User: The target is a macro domain-containing protein from Bacillales.

Target sequence: MEFQEIKKDLFSMPEDYCLAHCISADAKMGAGIAVQFRKRFKLSSLQEKANRNELLVGECYKVERVFNLITKSKYWQKPTYDTLTLSLRAMKEICLQEAVNQIAMPEIGCGLDKLQWEKVKEIIMKEFKDTPIQITVCRL

Starting nanobody, numbered sequentially along the chain: QVQLVESGGALVQPGGSLRLSCAASGFTVSSYNVRWYRQAPGKEREWVAGMFGSEGITSYEDSVKGRFTISRDDARNTVYLQMNSLKPEDTAVYYCNVKLRTVYWGQGTQVTVSS

A model of the two together, with the target as the first chain:
């Protein structure tokens, strides 16, 4: 496993990278970086799943090359470190099953979600330890 | 054949306690994430609590933290929801679920908190 943090626009990463971000189970994607994910990728299937109560907190759903981490139930709520950990574990399992080895992400769980990056970073590194997966964190 | 059967729903007074059971067959509860949801009349189904993975990590919706406890009995392949300090707003049909390839729901069990 490799982990790096770089200054780069996440959406400028090469197309052979999968991208990851956190959303709520209602799939609103109405604030923060989720708005850009919603605009740039065809994520309407997530909204359909949310309407059927099929998006579950603690899971991960891949649509095209985007991993959608379900870390909270409603858009106005906050994730916990536990729900983030479980969603990351679900993402890891998908990566291993589908041979996805390159993931780029923002500082997930931070900003509007109010988690502390140093703790989130520890969770990511622990979960992906002993995998061939490369994690690239993009900041502007 | 995956199946989830909830039981233990009842009418209780405010401040009372109740334990719900989610009996599972067709999968091993300790190998997957099992969740409790509830749905009050006229409202959306909402997540309540989850028991996650073989480590048994638990997580709770804010309004039930400190009052509800999820637990698991691996020998009986059953997940429980212990509900204490019950309030009228806890009145709902309670469901458990699991995600394998698809999401499986139980039929639900009715909890009514009323004086």
């Amino acid at each position: 496993m490799e982990f790096q943090e770089i200054k780069k626009d996440l959406f400028s990463m090469p197309e052979d990278y999968c991208l990851a971000h956190c959303i709520s189970a209602d799939a609103k994607m109405g604030a923060g970086i989720a708005v850009q994910f919603r605009k740039r990728f065809k994520l309407s299937s997530l909204q359909e799943k949310a309407n059927r109560n099929e998006l579950l907190v603690g899971e991960c759903y891949k649509v095209e090359r985007v991993f959608n981490l379900i870390t909270k139930s409603k858009y106005w709520q906050k994730p916990t470190y536990d729900t983030l950990t479980l969603s990351l574990r679900a993402m890891k399992e998908i990566c291993l099953q589908e041979a996805v080895n390159q993931i780029a992400m923002p500082e997930i769980g931070c900003g509007l979600d109010k988690l502390q990056w140093e703790k989130v970073k520890e969770i990511i590194m622990k979960e992906f330890k002993d995998t061939p997966i490369q994690i690239t964190v993009c900041r502007l | 054949q995956v199946q989830l059967v909830e039981s233990g729903g009842a009418l209780v007074q405010p401040g009372g306690s109740l334990r719900l059971s989610c009996a599972a067959s067709g999968f091993t509860v300790s190998s997957y994430n099992v969740r409790w949801y509830r749905q009050a009349p006229g409202k959306e189904r909402e997540w309540v609590a989850g028991m996650f993975g073989s480590e048994g990590i638990t997580s709770y919706e804010d309004s039930v933290k400190g009052r509800f406890t999820i637990s698991r009995d691996d020998a009986r392949n059953t997940v429980y929801l212990q509900m204490n300090s019950l309030k009228p707003e806890d009145t709902a049909v309670y469901y458990c679920n699991v995600k394998l390839r698809t999401v499986y729901w139980g039929q639900g069990t009715q909890v009514t908190v009323s004086s």

All structures and binding effects here are computed rather than measured.

Is R35F expected to increase the binder's affinity?

Model: No; a decrease is expected. In CDR1, Arg35 lies against target Leu56, forms a salt bridge with Glu59 and hydrogen-bonds to the target's Val57 backbone. The candidate has no reliable pose, but phenylalanine can supply neither polar interaction, which probably explains the loss.

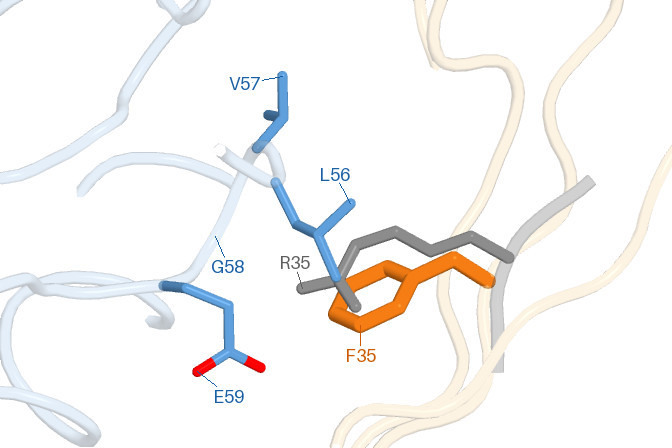
R35F beside target Leu56, Val57 and Glu59, with the old side chain gray, the new one orange and target residues blue. In every panel, a dashed line is a polar contact in that particular model; the description keeps to bonds found in a majority of the models.

User: What happens to affinity with F52L+N97F?

Model: Predicted affinity falls. Phe52 in CDR2 rests on target Leu86, while Asn97 in CDR3 grazes target Leu56. The mutations shrink one side chain and enlarge the other, but without a dependable pose neither can be singled out.

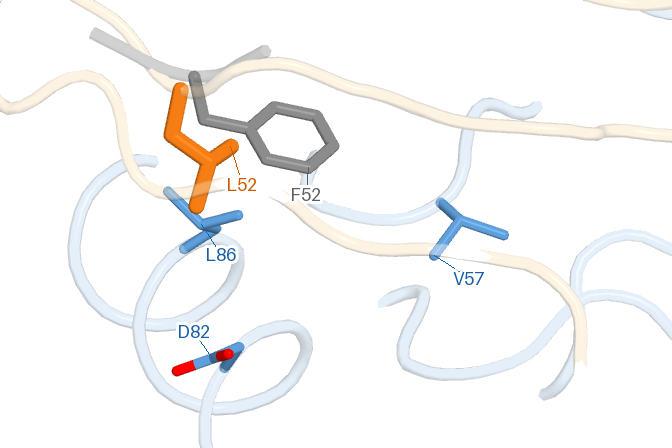
F52L overlaid on the earlier pose, near target Val57, Asp82 and Leu86.

User: Claim: F52I+K99R binds better than the working design. Agree or disagree?

Model: Disagree; it is predicted to bind worse. The aromatic ring beside target Leu86 goes, as does CDR3's Lys99, which lies along target Leu56, Glu59 and Tyr61. Hydrophobicity and charge are preserved, so shape may matter, though the new contacts are uncertain.

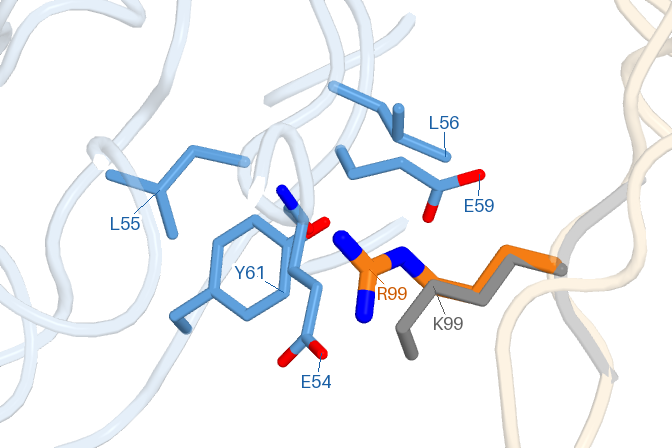
K99R overlaid on the earlier pose, near target Leu56, Glu59 and Tyr61.

User: Should R35S increase affinity?

Model: No; a decrease is expected. The binder cannot be placed with confidence, but serine is uncharged and probably too short to replace arginine's bonds to target Glu59 and Val57.

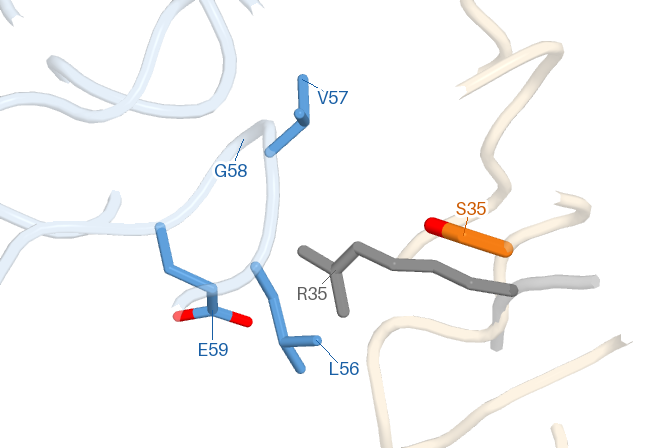
R35S beside target Leu56, Val57 and Glu59.

User: What does I57V+N97L do to affinity?

Model: Predicted affinity rises, and this becomes the working design. Leu97 settles against target Leu56, which asparagine only brushed, although binder Val103 loses its contact there. In CDR2, Ile57 touched target Asp82, whereas the smaller valine has no steady partner. The leucine pairing could explain the gain, but neither mutation is tested alone.

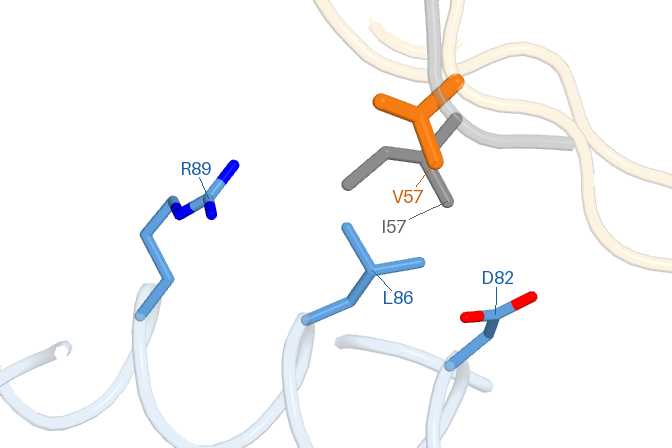
I57V near target Asp82, Leu86 and Arg89.

User: Claim: N33Q+S59P improves on the working design. Agree or disagree?

Model: Disagree; modelled binding is worse. In the working design, CDR1's Asn33 only grazes target Glu59, and CDR2's Ser59 skims target Thr80, Asp82 and Thr83. These faint contacts do not explain the loss, and the candidate has no trustworthy pose.

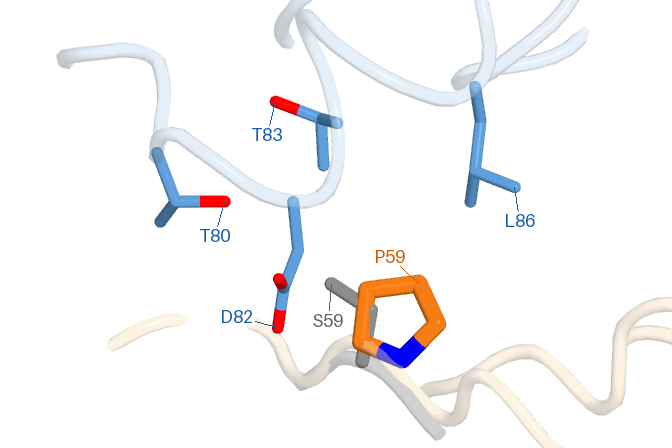
S59P near target Thr80, Asp82, Thr83 and Leu86.

User: Is N33Q+F52Y expected to increase affinity?

Model: No; a large decrease is expected. The binder's amide at 33 lengthens, and the ring against target Leu86 gains a hydroxyl. Burying that hydroxyl could be costly, but the geometry is unresolved and either mutation may be responsible.

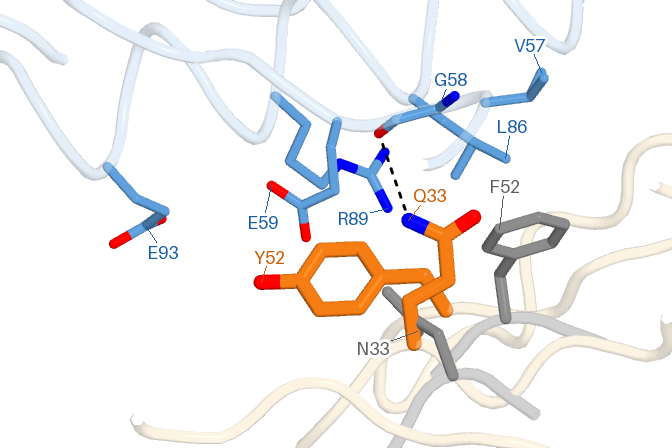
N33Q+F52Y near target Gly58, Glu59, Leu86 and Arg89.

User: What happens to affinity with N33Q+S59P+L97N?

Model: Predicted affinity rises sharply, and all three mutations enter the working design. Gln33 now hydrogen-bonds to the target's Gly58 backbone and lies against Gly58 and Leu86. Pro59 turns serine's glancing contacts into close packing with target Asp82, Thr83 and Leu86, while the restored Asn97 largely lets go of Leu56. Elsewhere, binder Tyr37 gains a hydrogen bond to the target's Val57 backbone, and Phe52 shifts from target Leu86 to Arg89, bonding to it through its own backbone.

The earlier N33Q+S59P candidate lost, and it differs only in having Leu97. Asparagine is therefore preferred in this combination, perhaps because it lets the binder settle where glutamine's reach and proline's ring are useful.

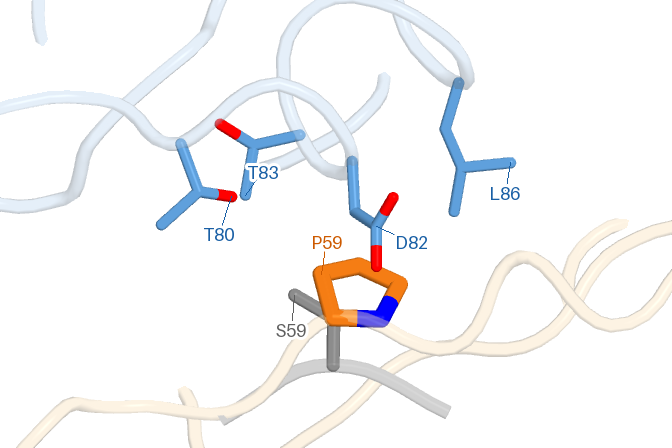
S59P beside target Thr80, Asp82, Thr83 and Leu86.

User: Claim: G50S+K99R makes a better binder. Agree or disagree?

Model: Disagree; it is predicted to bind far worse. Gly50 in CDR2 sits just within reach of target Leu86, and Lys99 against target Leu56, Glu59 and Tyr61. Both replacements add bulk and might crowd the interface, though no reliable pose confirms this.

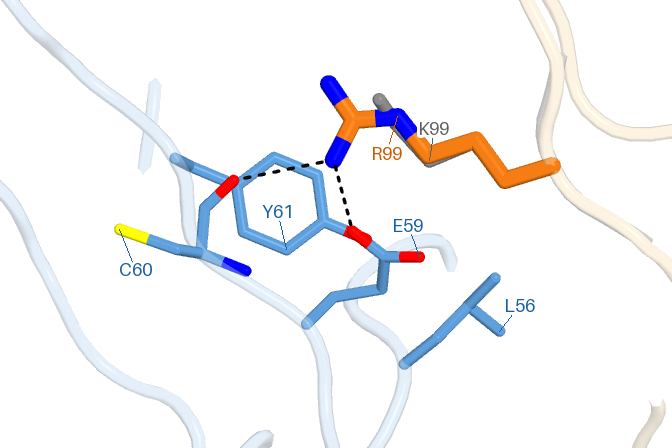
K99R near target Leu56, Glu59 and Tyr61.

User: Is R35T expected to raise affinity?

Model: No; a steep drop is expected. Its placement is uncertain, but short, neutral threonine presumably forfeits the salt bridge to target Glu59 and the backbone bond nearby.

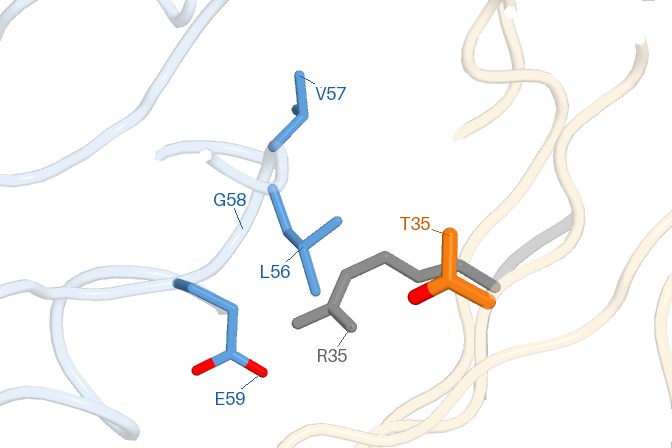
R35T beside target Leu56, Val57 and Glu59.

User: How does affinity respond to G50L?

Model: Computed affinity falls steeply. No convincing pose emerges, but the glycine near target Leu86 may leave little room for a side chain, even a hydrophobic one. That would also fit the loss with G50S+K99R.

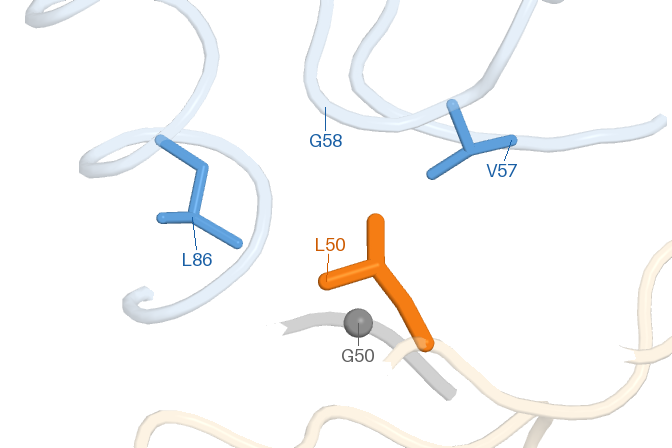
G50L near target Val57, Gly58 and Leu86.

User: Claim: R35K binds better than the working design. Agree or disagree?

Model: Disagree; predicted binding is far worse, with no settled pose. Lysine keeps the positive charge but lacks arginine's flat, branched guanidinium group. Since phenylalanine, serine and threonine also lose, the position probably needs that group to engage target Glu59 and the target's Val57 backbone together.

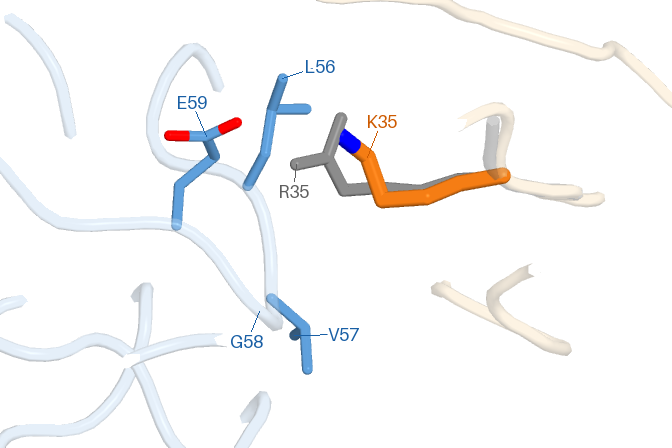
R35K overlaid on the earlier pose, beside target Leu56, Val57 and Glu59.

User: Should Q33N+V57L+P59S increase affinity?

Model: No; a large decrease is expected. Asn33 bonds to target Glu59 but gives up glutamine's hold on Gly58 and Leu86. Binder Val57, by now nestled against target Asp82, Thr85 and Leu86, becomes a leucine that only brushes Leu86 and Arg89. Ser59 likewise loosens proline's contacts.

Binder Tyr37 also loses its hydrogen bond, Phe52 returns from target Arg89 to Leu86, and Val103 picks up target Glu54. The pattern suggests that the closer fit comes undone, though no single mutation can be blamed.

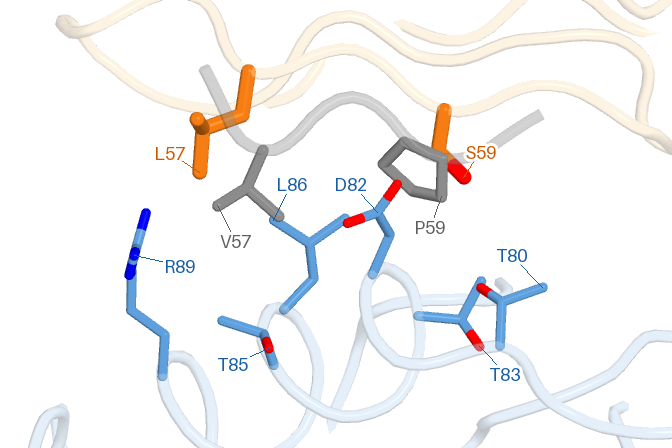
V57L+P59S near target Asp82, Thr83, Thr85, Leu86 and Arg89.

User: What happens to affinity with E55Q+K99R?

Model: Predicted affinity falls sharply, and the new contacts are unclear. Glu55 in CDR2 forms a salt bridge with target Arg89, which neutral glutamine cannot do. K99R again alters the residue against target Leu56, Glu59 and Tyr61. Every candidate carrying it loses, but it never appears alone.

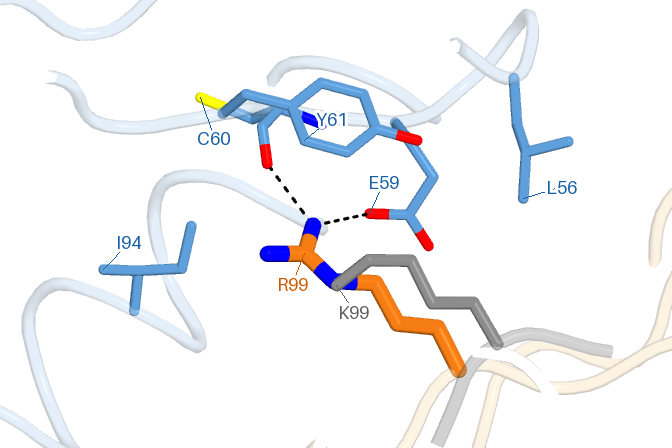
K99R near target Leu56, Glu59, Tyr61 and Ile94.

User: Claim: F52W makes a better binder. Agree or disagree?

Model: Agree, it is predicted to bind better and becomes the working design. Trp52 keeps phenylalanine's backbone hydrogen bond and packing with target Arg89, and extends to Ala90 and Glu93. The larger ring system probably helps by covering more of that helix.

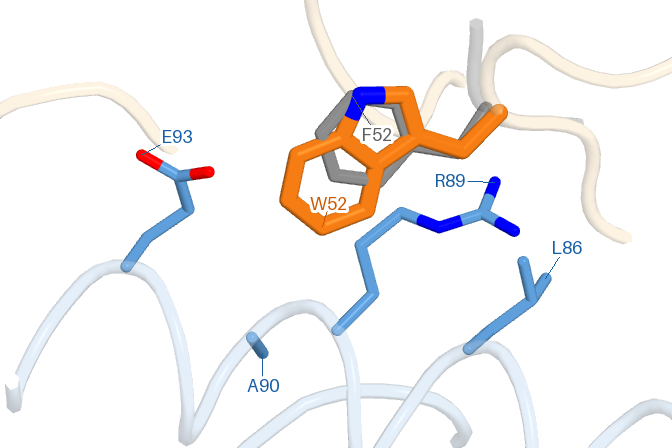
F52W beside target Leu86, Arg89, Ala90 and Glu93.

User: Is Q33T expected to increase affinity?

Model: No; a large decrease is expected. Gln33 reaches the target's Gly58 backbone and Leu86. The candidate's pose is doubtful, but threonine, like asparagine, is probably too short to do the same.

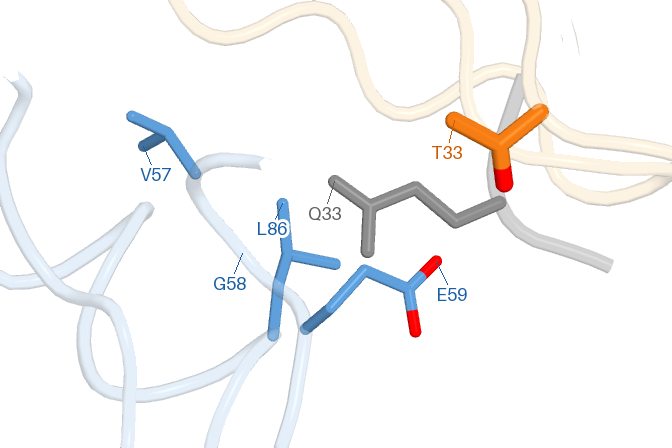
Q33T near target Gly58, Glu59 and Leu86.

User: What does G56D do to affinity?

Model: Predicted affinity holds about steady, so the working design keeps Gly56. Either residue at this CDR2 position only grazes target Asp82. Hydrogen bonds from binder Thr58 to target Asp82 and from binder Glu61 to target Gln77 disappear, and the contacts do not explain why that costs so little.

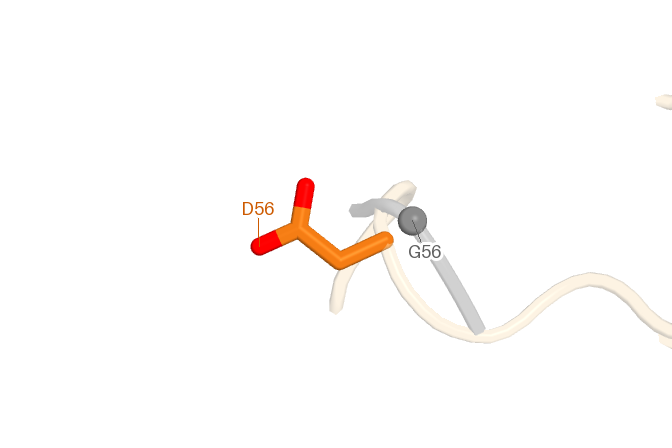
G56D, with no target residue close enough to draw.

User: Which design comes out best overall?

Model: The one carrying N33Q+F52W+I57V+S59P, which has a confidently modelled interface and is predicted to bind far better than the start.

Final sequence: QVQLVESGGALVQPGGSLRLSCAASGFTVSSYQVRWYRQAPGKEREWVAGMWGSEGVTPYEDSVKGRFTISRDDARNTVYLQMNSLKPEDTAVYYCNVKLRTVYWGQGTQVTVSS

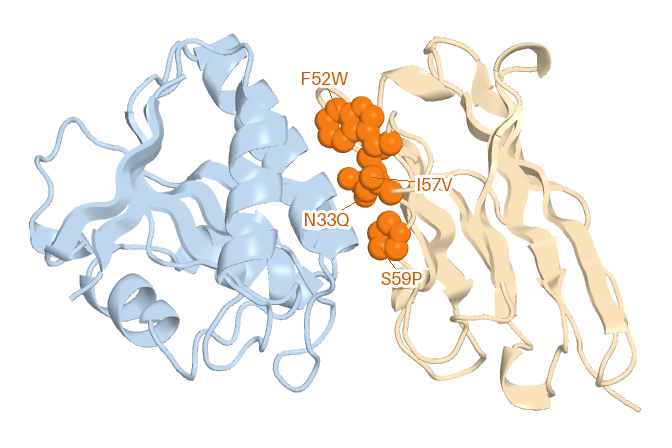
The final complex, with the target pale blue, the binder pale orange and side chains that differ from the start as orange spheres.

User: What does this target want from a binder?

Model: Along the target's Leu56 to Glu59 stretch, the predictions favor long polar side chains that reach its backbone: Arg35, which also pairs with Glu59, and Gln33, supported by framework Tyr37. Against the helix from target Asp82 to Glu93, they favor a broad aromatic Trp52 and compact nonpolar residues, binder Val57 and Pro59, although those two are only tested in combinations. With Gln33 and Pro59 present, they prefer asparagine to leucine at binder position 97. Lys99 stays against target Leu56, Glu59 and Tyr61, and framework Glu44 keeps an untested salt bridge to target Lys74.

In the binder, the predictions argue against replacing Arg35, even with lysine, shortening Gln33 or adding bulk at Gly50, and less certainly against arginine at 99.